The target was a phage tail protein from Pseudomonas, possibly a single domain of it: MILRLVDGAYIAKDPENRDYAKYLAWMDSGGTTLPELTEEELAQQKALLDASVESAWRTTELQVIARQMEALEEAAAGVPTPDLLPGTKQQWLKFRGQLSNWKDGNEHFPEQNQRPVRPA

The starting binder was a nanobody, numbered sequentially along its chain: EVQLVESGGGLVQAGGSLRLSCAASGFYFSSYFAYWYRQAPGKEREWVAAISKLGYNLTADSVKGRFTISRDNSKNTVYLQMNSLKPEDTAVYYCNVDDVGDDDDSESYWGQGTQVTVSS

Structure prediction before any mutation:
Amino acid sequence: MILRLVDGAYIAKDPENRDYAKYLAWMDSGGTTLPELTEEELAQQKALLDASVESAWRTTELQVIARQMEALEEAAAGVPTPDLLPGTKQQWLKFRGQLSNWKDGNEHFPEQNQRPVRPA
Amino acid sequence: EVQLVESGGGLVQAGGSLRLSCAASGFYFSSYFAYWYRQAPGKEREWVAAISKLGYNLTADSVKGRFTISRDNSKNTVYLQMNSLKPEDTAVYYCNVDDVGDDDDSESYWGQGTQVTVSS
């Protein structure tokens, strides 16, 4: 519930109080039911959203890798493979290993600028 | 019945603007993270923007500074404001929601998409 502000009026109603000033600014912007986030709430929302975006990317990329491994075998057998991407089988296997580890526990996850990079 | 319905797509000249809407029904929208994805013909689907249930948001580097995601929980709607549109932004745009941060199984829903075409 966003509106315990009514019950906590004194906490929120001092213009020199940073939280009350943030609330007034949110209302002036035509605010909805979404209050301004505290530093702790922002950090939690950031952690969840960043991990969610990276996990979805990882899942999709693993599907691309699965098709690419098939395409490499088809090309080796002389079958036309118009969807074949650049890179050797060994490079794609290395990339798959890096992507399998792109999850909670990885030192750089979920830092988007540290994503494993496809073979070129 | 759960539904996500995108709207606001169309034909626009380069440099123009569009606002996409995604109207949700049949579930408690306020507890979901929301995402925009896009897919051009013959291309892989790519993530464009995301917003957490409490309003933290993130945009892909390719659209940073041009696209803005927002939500209005009172209308069960998520928006994508697209400015300074380029031909490279031509794609079908998809709305996606996910119940992220629950300790249990997540639920994910997708819209059918709305076409955006940017002419040079």
């Amino acid at each position: 519930m966003i509106l315990r502000l009514v019950d906590g009026a004194y906490i929120a109603k001092d213009p020199e109080n940073r939280d009350y000033a943030k609330y007034l600014a949110w209302m002036d912007s035509g605010g909805t039911t979404l209050p301004e986030l505290t530093e702790e709430e922002l950090a939690q929302q950031k952690a969840l959203l960043d991990a969610s975006v990276e996990s979805a990317w990882r899942t999709t990329e693993l599907q691309v890798i699965a098709r690419q491994m098939e395409a490499l075998e088809e090309a080796a057998a002389g079958v036309p493979t118009p969807d074949l991407l650049p890179g050797t089988k060994q490079q794609w296997l290395k990339f798959r290993g890096q992507l399998s580890n792109w999850k909670d526990g990885n030192e750089h996850f979920p830092e988007q600028n540290q994503r494993p990079v496809r073979p070129a | 019945e759960v539904q996500l319905v995108e709207s606001g797509g169309g034909l626009v000249q380069a440099g123009g603007s569009l606002r996409l809407s995604c109207a949700a029904s049949g579930f408690y929208f306020s507890s979901y993270f929301a995402y925009w994805y896009r897919q051009a013909p013959g291309k892989e689907r790519e993530w464009v923007a995301a917003i957490s249930k409490l309003g933290y948001n993130l945009t892909a580097d390719s659209v940073k500074g041009r696209f803005t995601i927002s939500r209005d929980n009172s209308k069960n709607t998520v928006y994508l404001q697209m400015n300074s549109l380029k031909p490279e932004d031509t794609a079908v745009y998809y709305c996606n929601v996910d119940d992220v941060g629950d300790d249990d199984d997540s639920e994910s829903y997708w819209g059918q998409g709305t076409q955006v075409t940017v002419s040079s």

All structures and outcomes below were computed, and none was confirmed by experiment.

With S52D/L54I, the binder was predicted to bind far less tightly. In its CDR2, Ser52 had hydrogen-bonded to target Gln45, while Leu54 lay against Leu37 and Gln45. The mutant could not be placed reliably, leaving the added charge and the altered branching both under suspicion. The starting sequence remained the incumbent, the best design so far.

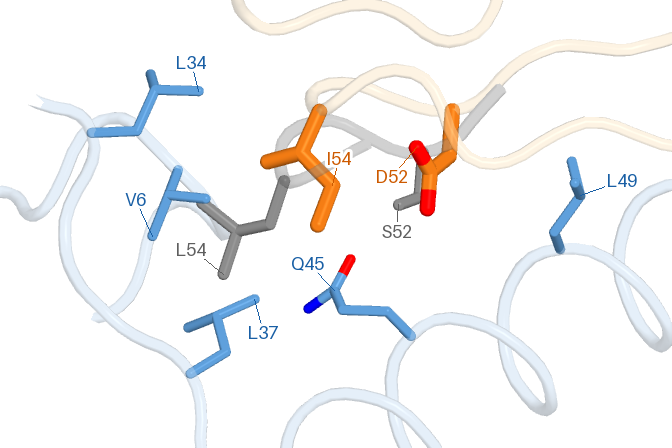
S52D/L54I near target Val6, Leu37 and Gln45, with old side chains gray, new ones orange and target residues blue. Here and below, any dashes link polar atoms that lie close in one sampled model; a bond that most other predictions lack is treated as absent in the text.

S52L/L58M was also modelled as far worse than the incumbent, with no dependable pose. Leucine cannot supply the side-chain hydrogen bond of binder Ser52, a likelier cause than replacing Leu58, which only grazed the target.

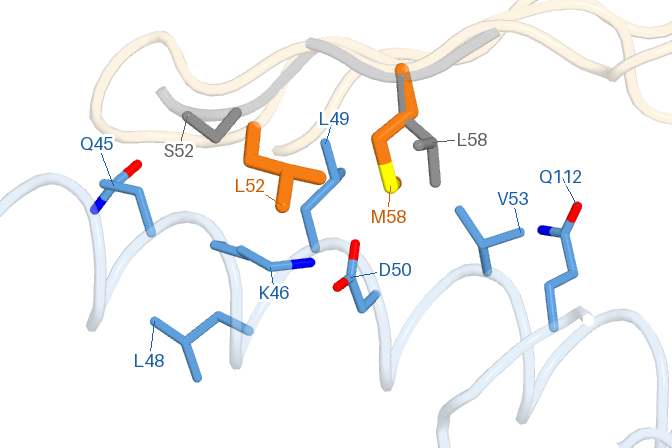
S52L/L58M overlaid on the earlier pose, near target Gln45, Leu49 and Val53.

Under Y35F/Y56A, predicted affinity increased, and this design became the incumbent. In CDR1, removing the hydroxyl of Tyr35 exchanged a hydrogen bond to target Ser52 for packing against that serine and Val53. In CDR2, Tyr56 had covered target Gln45, Lys46 and Leu49, whereas alanine met only Gln45.

Elsewhere, binder Tyr28 gained a hydrogen bond to the target's Gly30 backbone, and binder Ser52 and Leu54 reached Leu49 and Val6, respectively. Binder Ala50 drew away from Leu49, and Leu54 lost its backbone hydrogen bond to Gln45. Trimming the side chains may have let the binder settle more favorably, but neither mutation could be credited alone.

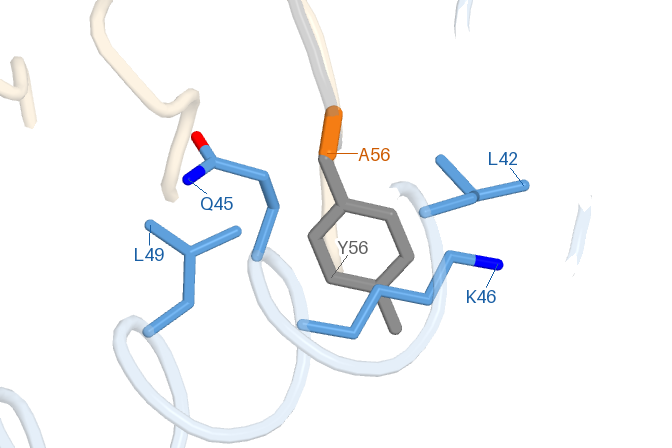
Y56A near target Gln45, Lys46 and Leu49, with the old binder overlaid on the new pose.

For F33H/S52Y, the model expected binding to fall sharply, and the pair was dropped. Binder Phe33 in CDR1 had rested on the target's helical Leu48 and Leu49. Histidine is a more polar partner for leucines, and tyrosine may have crowded Gln45, although the pose was too uncertain to tell.

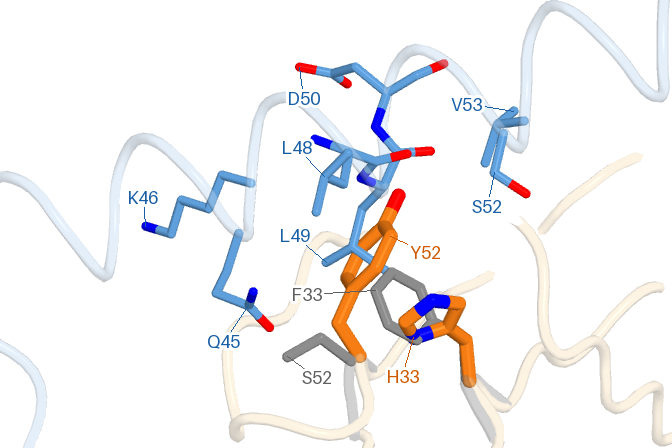
F33H/S52Y overlaid on the earlier pose, near target Gln45, Leu48 and Leu49.

Once L54F/L58I was in the sequence, computed affinity was higher, and both mutations were carried forward. Binder Phe54 kept the leucine's contacts with target Leu5, Val6, Pro35, Leu37 and Gln45, and extended to Trp26. The broad ring plausibly filled this mostly hydrophobic patch better. Ile58 lay against target Lys46, Leu49 and Asp50 as leucine had, and binder Tyr28 gained packing against Gly30. The contacts pointed to Phe54 without isolating its effect.

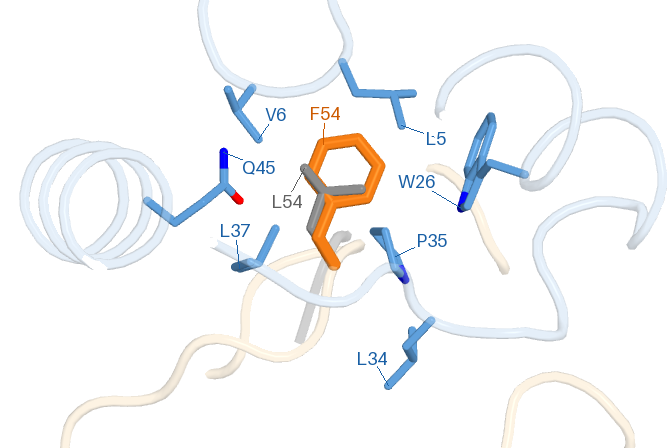
L54F among target Leu5, Val6, Trp26, Pro35 and Leu37.

Given F54K/N57T, the model expected greatly diminished binding, and the incumbent stood. No trustworthy pose emerged. Binder Asn57 had only skimmed target Lys46 and Leu49, so a charge in place of the hydrophobic ring was the more probable cause.

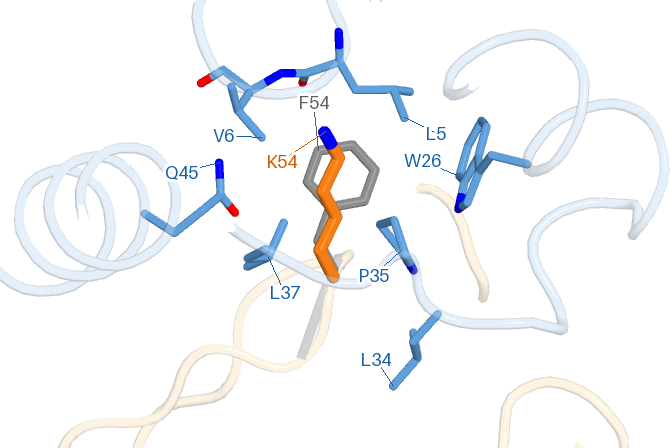
F54K overlaid on the earlier pose, near target Val6, Trp26 and Leu37.

With A50F/F54M, modelled binding was far weaker and the binder's position unresolved. Methionine is nonpolar but lacks the flat face of Phe54, while a ring replacing binder Ala50 may have found no room beside target Leu49. Neither was kept.

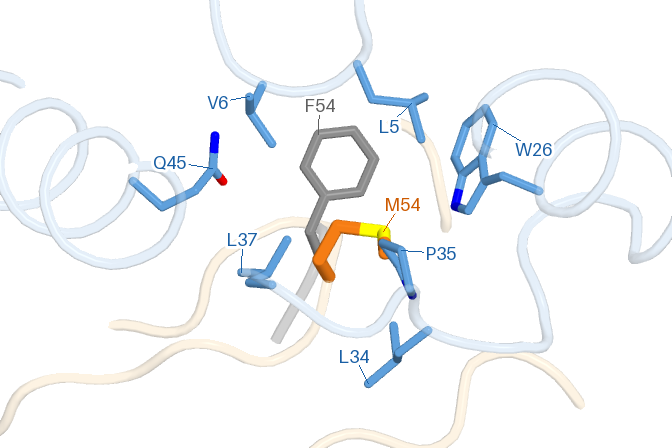
F54M overlaid on the earlier pose, near target Leu5, Trp26 and Pro35.

K53L/F54K was predicted to be far worse than the incumbent. The pose shifted, and binder Lys54 retained target Pro35, Leu37 and Gln45 but lost Leu5, Val6 and Trp26, consistent with a charge avoiding a nonpolar surface. Binder Leu53 merely brushed Leu3, Leu5 and Leu34, and Tyr28 left target Gly30.

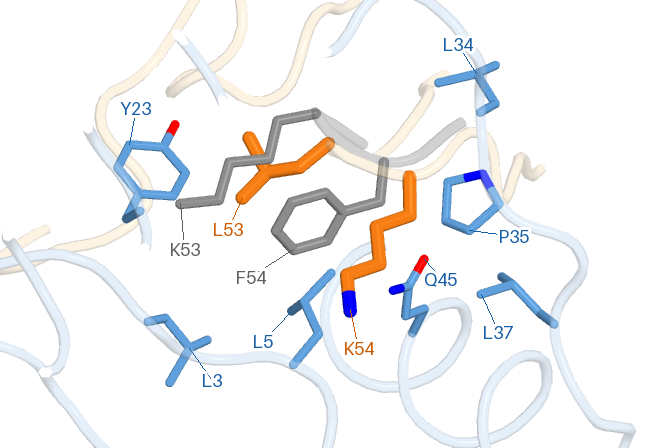
K53L/F54K near target Leu5, Leu34, Pro35 and Leu37.

Under F33W/I58D, expected affinity decreased steeply, and no convincing complex formed. Tryptophan may have been too large against target Leu48 and Leu49, while aspartate replaced a hydrophobic contact and could have repelled target Asp50.

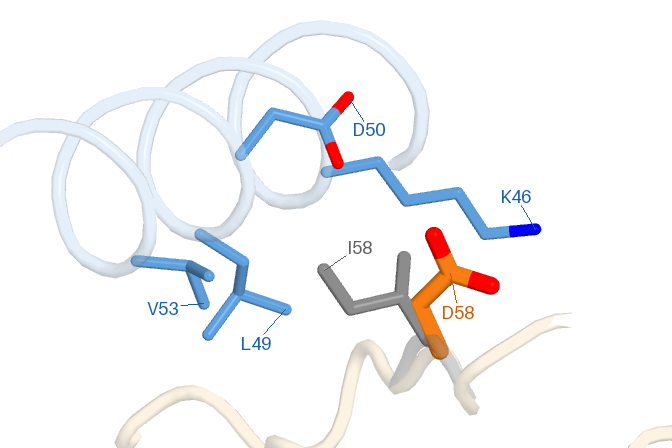
I58D overlaid on the earlier pose, near target Lys46, Leu49 and Asp50.

For S52N/N57D, the model expected a large fall in binding and gave no reliable pose. Asparagine can hydrogen-bond, but perhaps not in the space binder Ser52 occupied by target Gln45 and Leu49. The new charge at 57 could also have contributed.

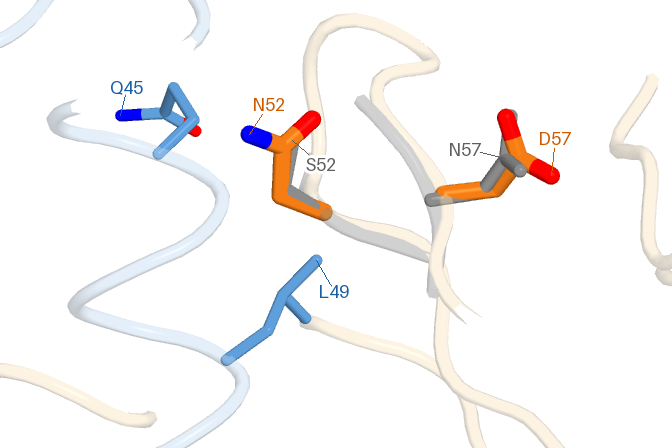
S52N/N57D overlaid on the earlier pose, near target Gln45 and Leu49.

Once Y28I/N57T was introduced, predicted affinity was about unchanged, and the incumbent stayed. Binder Ile28 gave up the tyrosine's hydrogen bond and packing at target Gly30, while Thr57 remained peripheral. In the framework, Arg71 gained target Leu34 and Ser74 lost Thr32. Tyr28 thus seemed dispensable, and the tolerance of N57T further implicated the lysine in F54K/N57T.

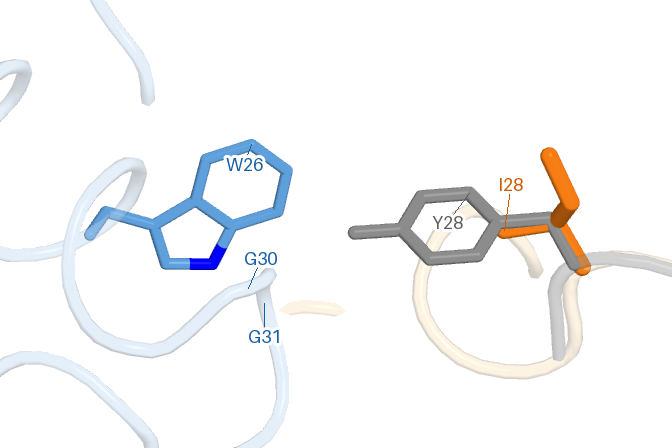
Y28I near target Trp26, Gly30 and Gly31.

Given F33P/F54K, the model expected much poorer binding and could not settle on a pose. The binder lost the rings facing both target Leu48/Leu49 and the patch around Trp26, and proline may also have distorted CDR1.

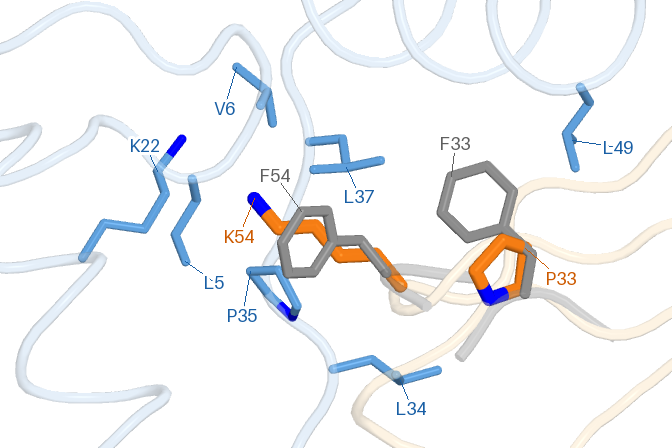
F33P/F54K overlaid on the earlier pose, near target Leu5, Leu37 and Leu49.

With I51D/F54Y, the binder was predicted to bind less tightly. Its Tyr54 lost target Leu5, Val6 and Trp26, suggesting that even a hydroxyl suited this patch poorly. Asp51 stayed marginal to the interface, but a charge at this usually inward-facing position may have unsettled CDR2. Binder Tyr28 and Ser30 also lost target Gly30 and Gly31.

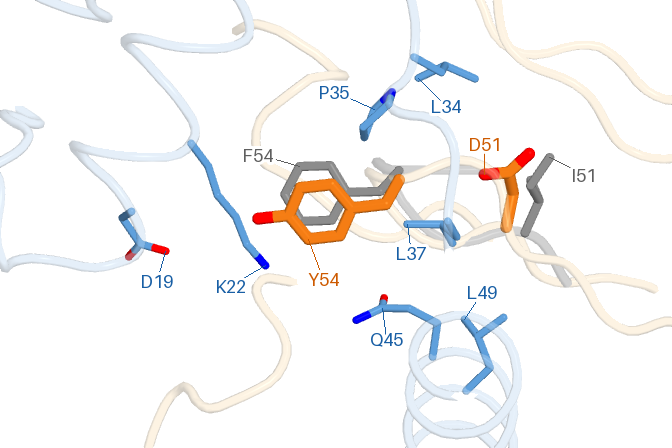
I51D/F54Y near target Pro35, Leu37, Gln45 and Leu49.

Y28H/I51V was modelled as roughly equivalent to the incumbent and was not adopted. Binder His28 lost the hydrogen bond to target Gly30, again at little apparent cost. Val51, like isoleucine, scarcely met Leu49, and Val100 in CDR3 came to rest on target Ser52.

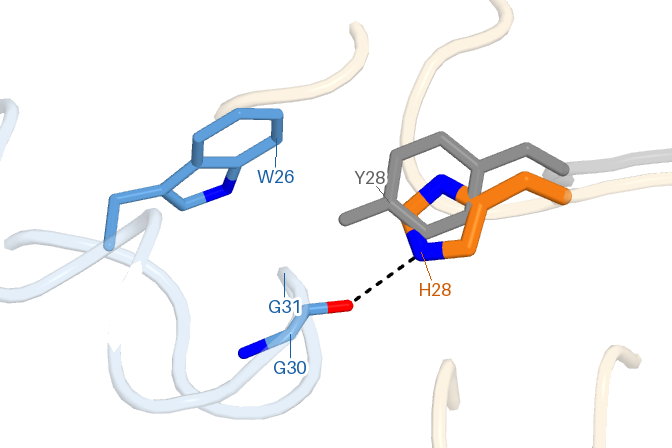
Y28H near target Trp26, Gly30 and Gly31.

Under I51F/V100F, predicted affinity dropped heavily. Binder Phe51 reached target Leu34, while Phe100 traded valine's faint contact with target Ser52 for an equally faint one with Tyr10. The CDR1 contacts with target Gly30 and Gly31 disappeared. Added bulk may have disturbed the fit, but the contacts did not explain so large a loss.

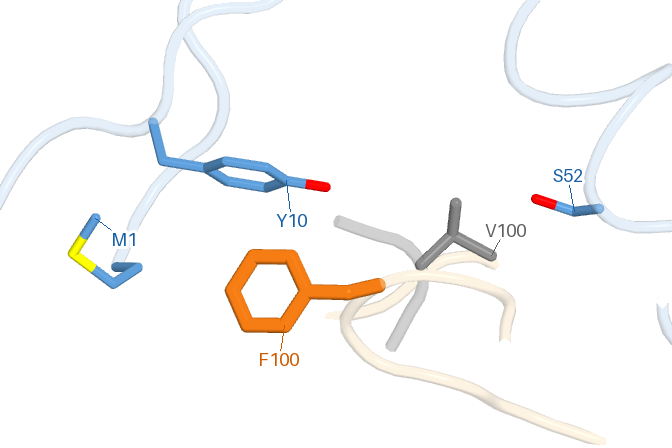
V100F near target Met1, Tyr10 and Ser52.

For N57Q/V100I, the model expected binding to hold roughly steady, so the incumbent remained. Binder Gln57 stayed on the fringe of target Lys46 and Leu49, and Ile100 made firmer contact with target Ser52 without evident benefit.

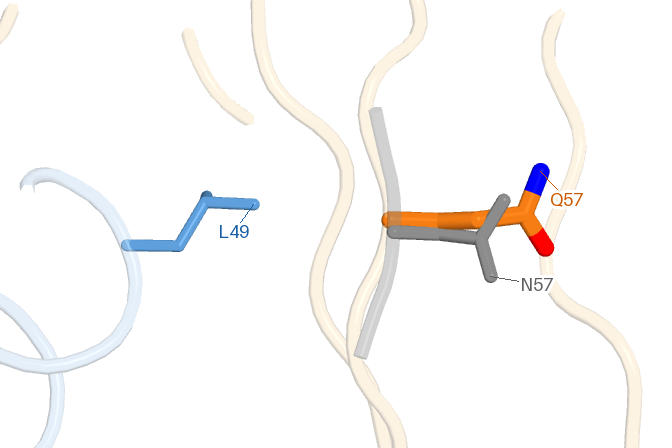
N57Q near target Leu49.

Once S52W/F54T was in place, computed affinity was far lower and the pose indeterminate. Both binder residues had flanked target Gln45. Tryptophan probably overfilled the serine's space, while threonine was probably too short and polar for the ring's.

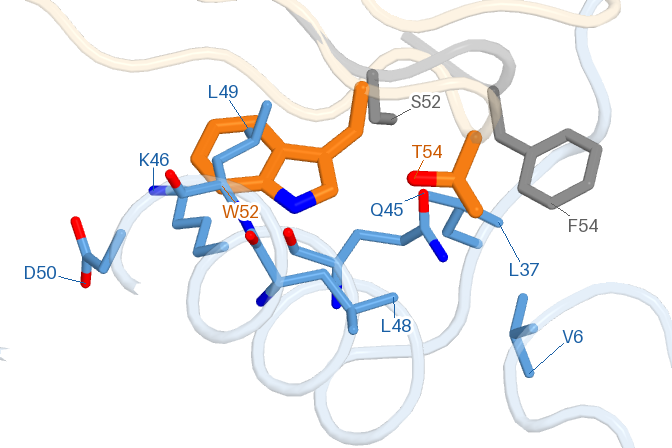
S52W/F54T overlaid on the earlier pose, near target Val6, Leu37 and Gln45.

Given F33L/S52Y, the model expected severely reduced binding, with no credible placement. Leucine preserved the nonpolar character facing target Leu48 and Leu49, but the accompanying tyrosine, shared with F33H/S52Y, prevented judging it alone.

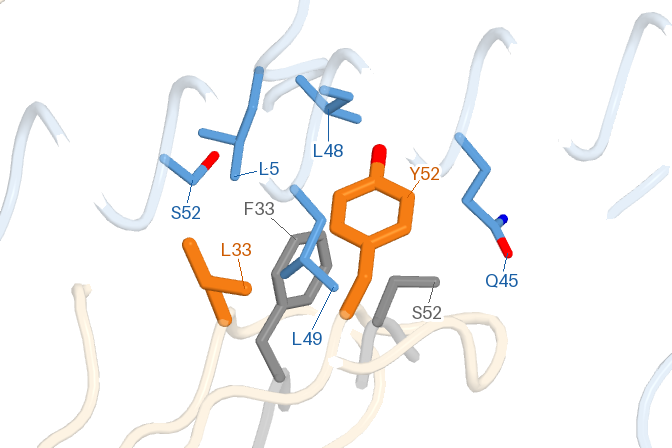
F33L/S52Y near target Gln45, Leu48 and Leu49.

With S52R/N57R, predicted binding was far weaker and the complex again poorly defined. The binder now carried long, positive side chains near target Lys46, and Arg52 replaced a compact hydrogen-bonding partner of Gln45, so repulsion and crowding were both plausible.

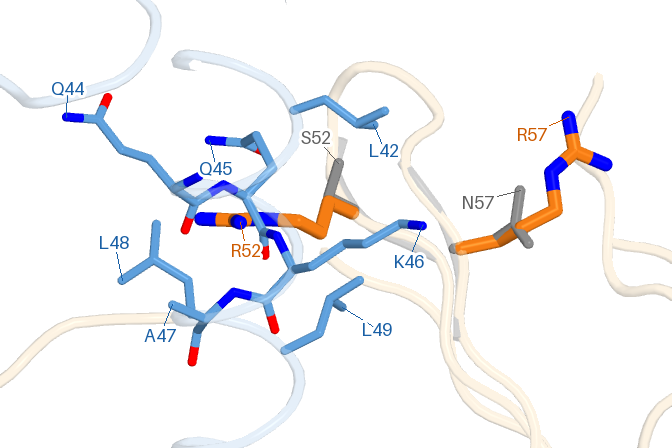
S52R/N57R overlaid on the earlier pose, near target Gln45, Lys46 and Leu49.

The best design, predicted to outperform the start and modelled with a confident interface, carried Y35F/L54F/Y56A/L58I: EVQLVESGGGLVQAGGSLRLSCAASGFYFSSYFAFWYRQAPGKEREWVAAISKFGANITADSVKGRFTISRDNSKNTVYLQMNSLKPEDTAVYYCNVDDVGDDDDSESYWGQGTQVTVSS

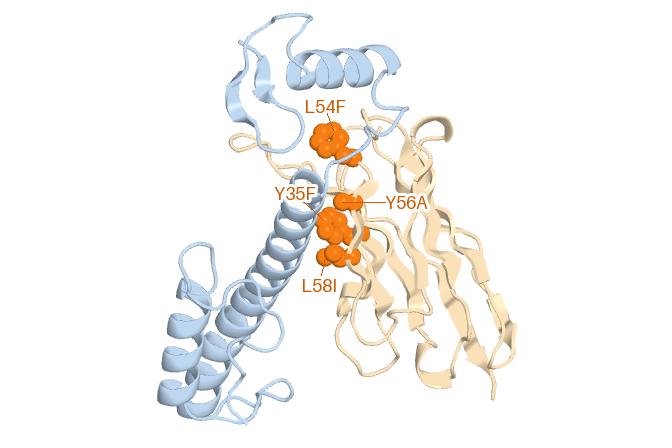
The final complex, with the target pale blue, the binder pale orange and the mutated side chains as orange spheres.

The predictions favored a largely nonpolar face against the target helix from Gln45 to Val53. On the binder, that meant Phe33 against Leu48 and Leu49, Phe35 against target Ser52 and Val53, a small Ala56 beside Gln45, and an aliphatic Ile58 across Lys46, Leu49 and Asp50. Binder Ser52 supplied a compact hydrogen bond to Gln45, and Phe54 filled the neighboring patch around Leu5, Val6, Trp26, Pro35 and Leu37. Framework contacts, including Trp47 on target Val53 and a salt bridge from Glu44 to target Arg118, were present but never varied.

Binder positions 28, 51, 57 and 100 accepted modest changes without predicted gain. The predictions disfavored replacing binder Phe33 or Ser52, making position 54 polar or charged, adding bulk at 50, putting rings at 51 and 100, and placing aspartate at 51 or 58. Because every mutation came with a partner, these single-position preferences remained inferences.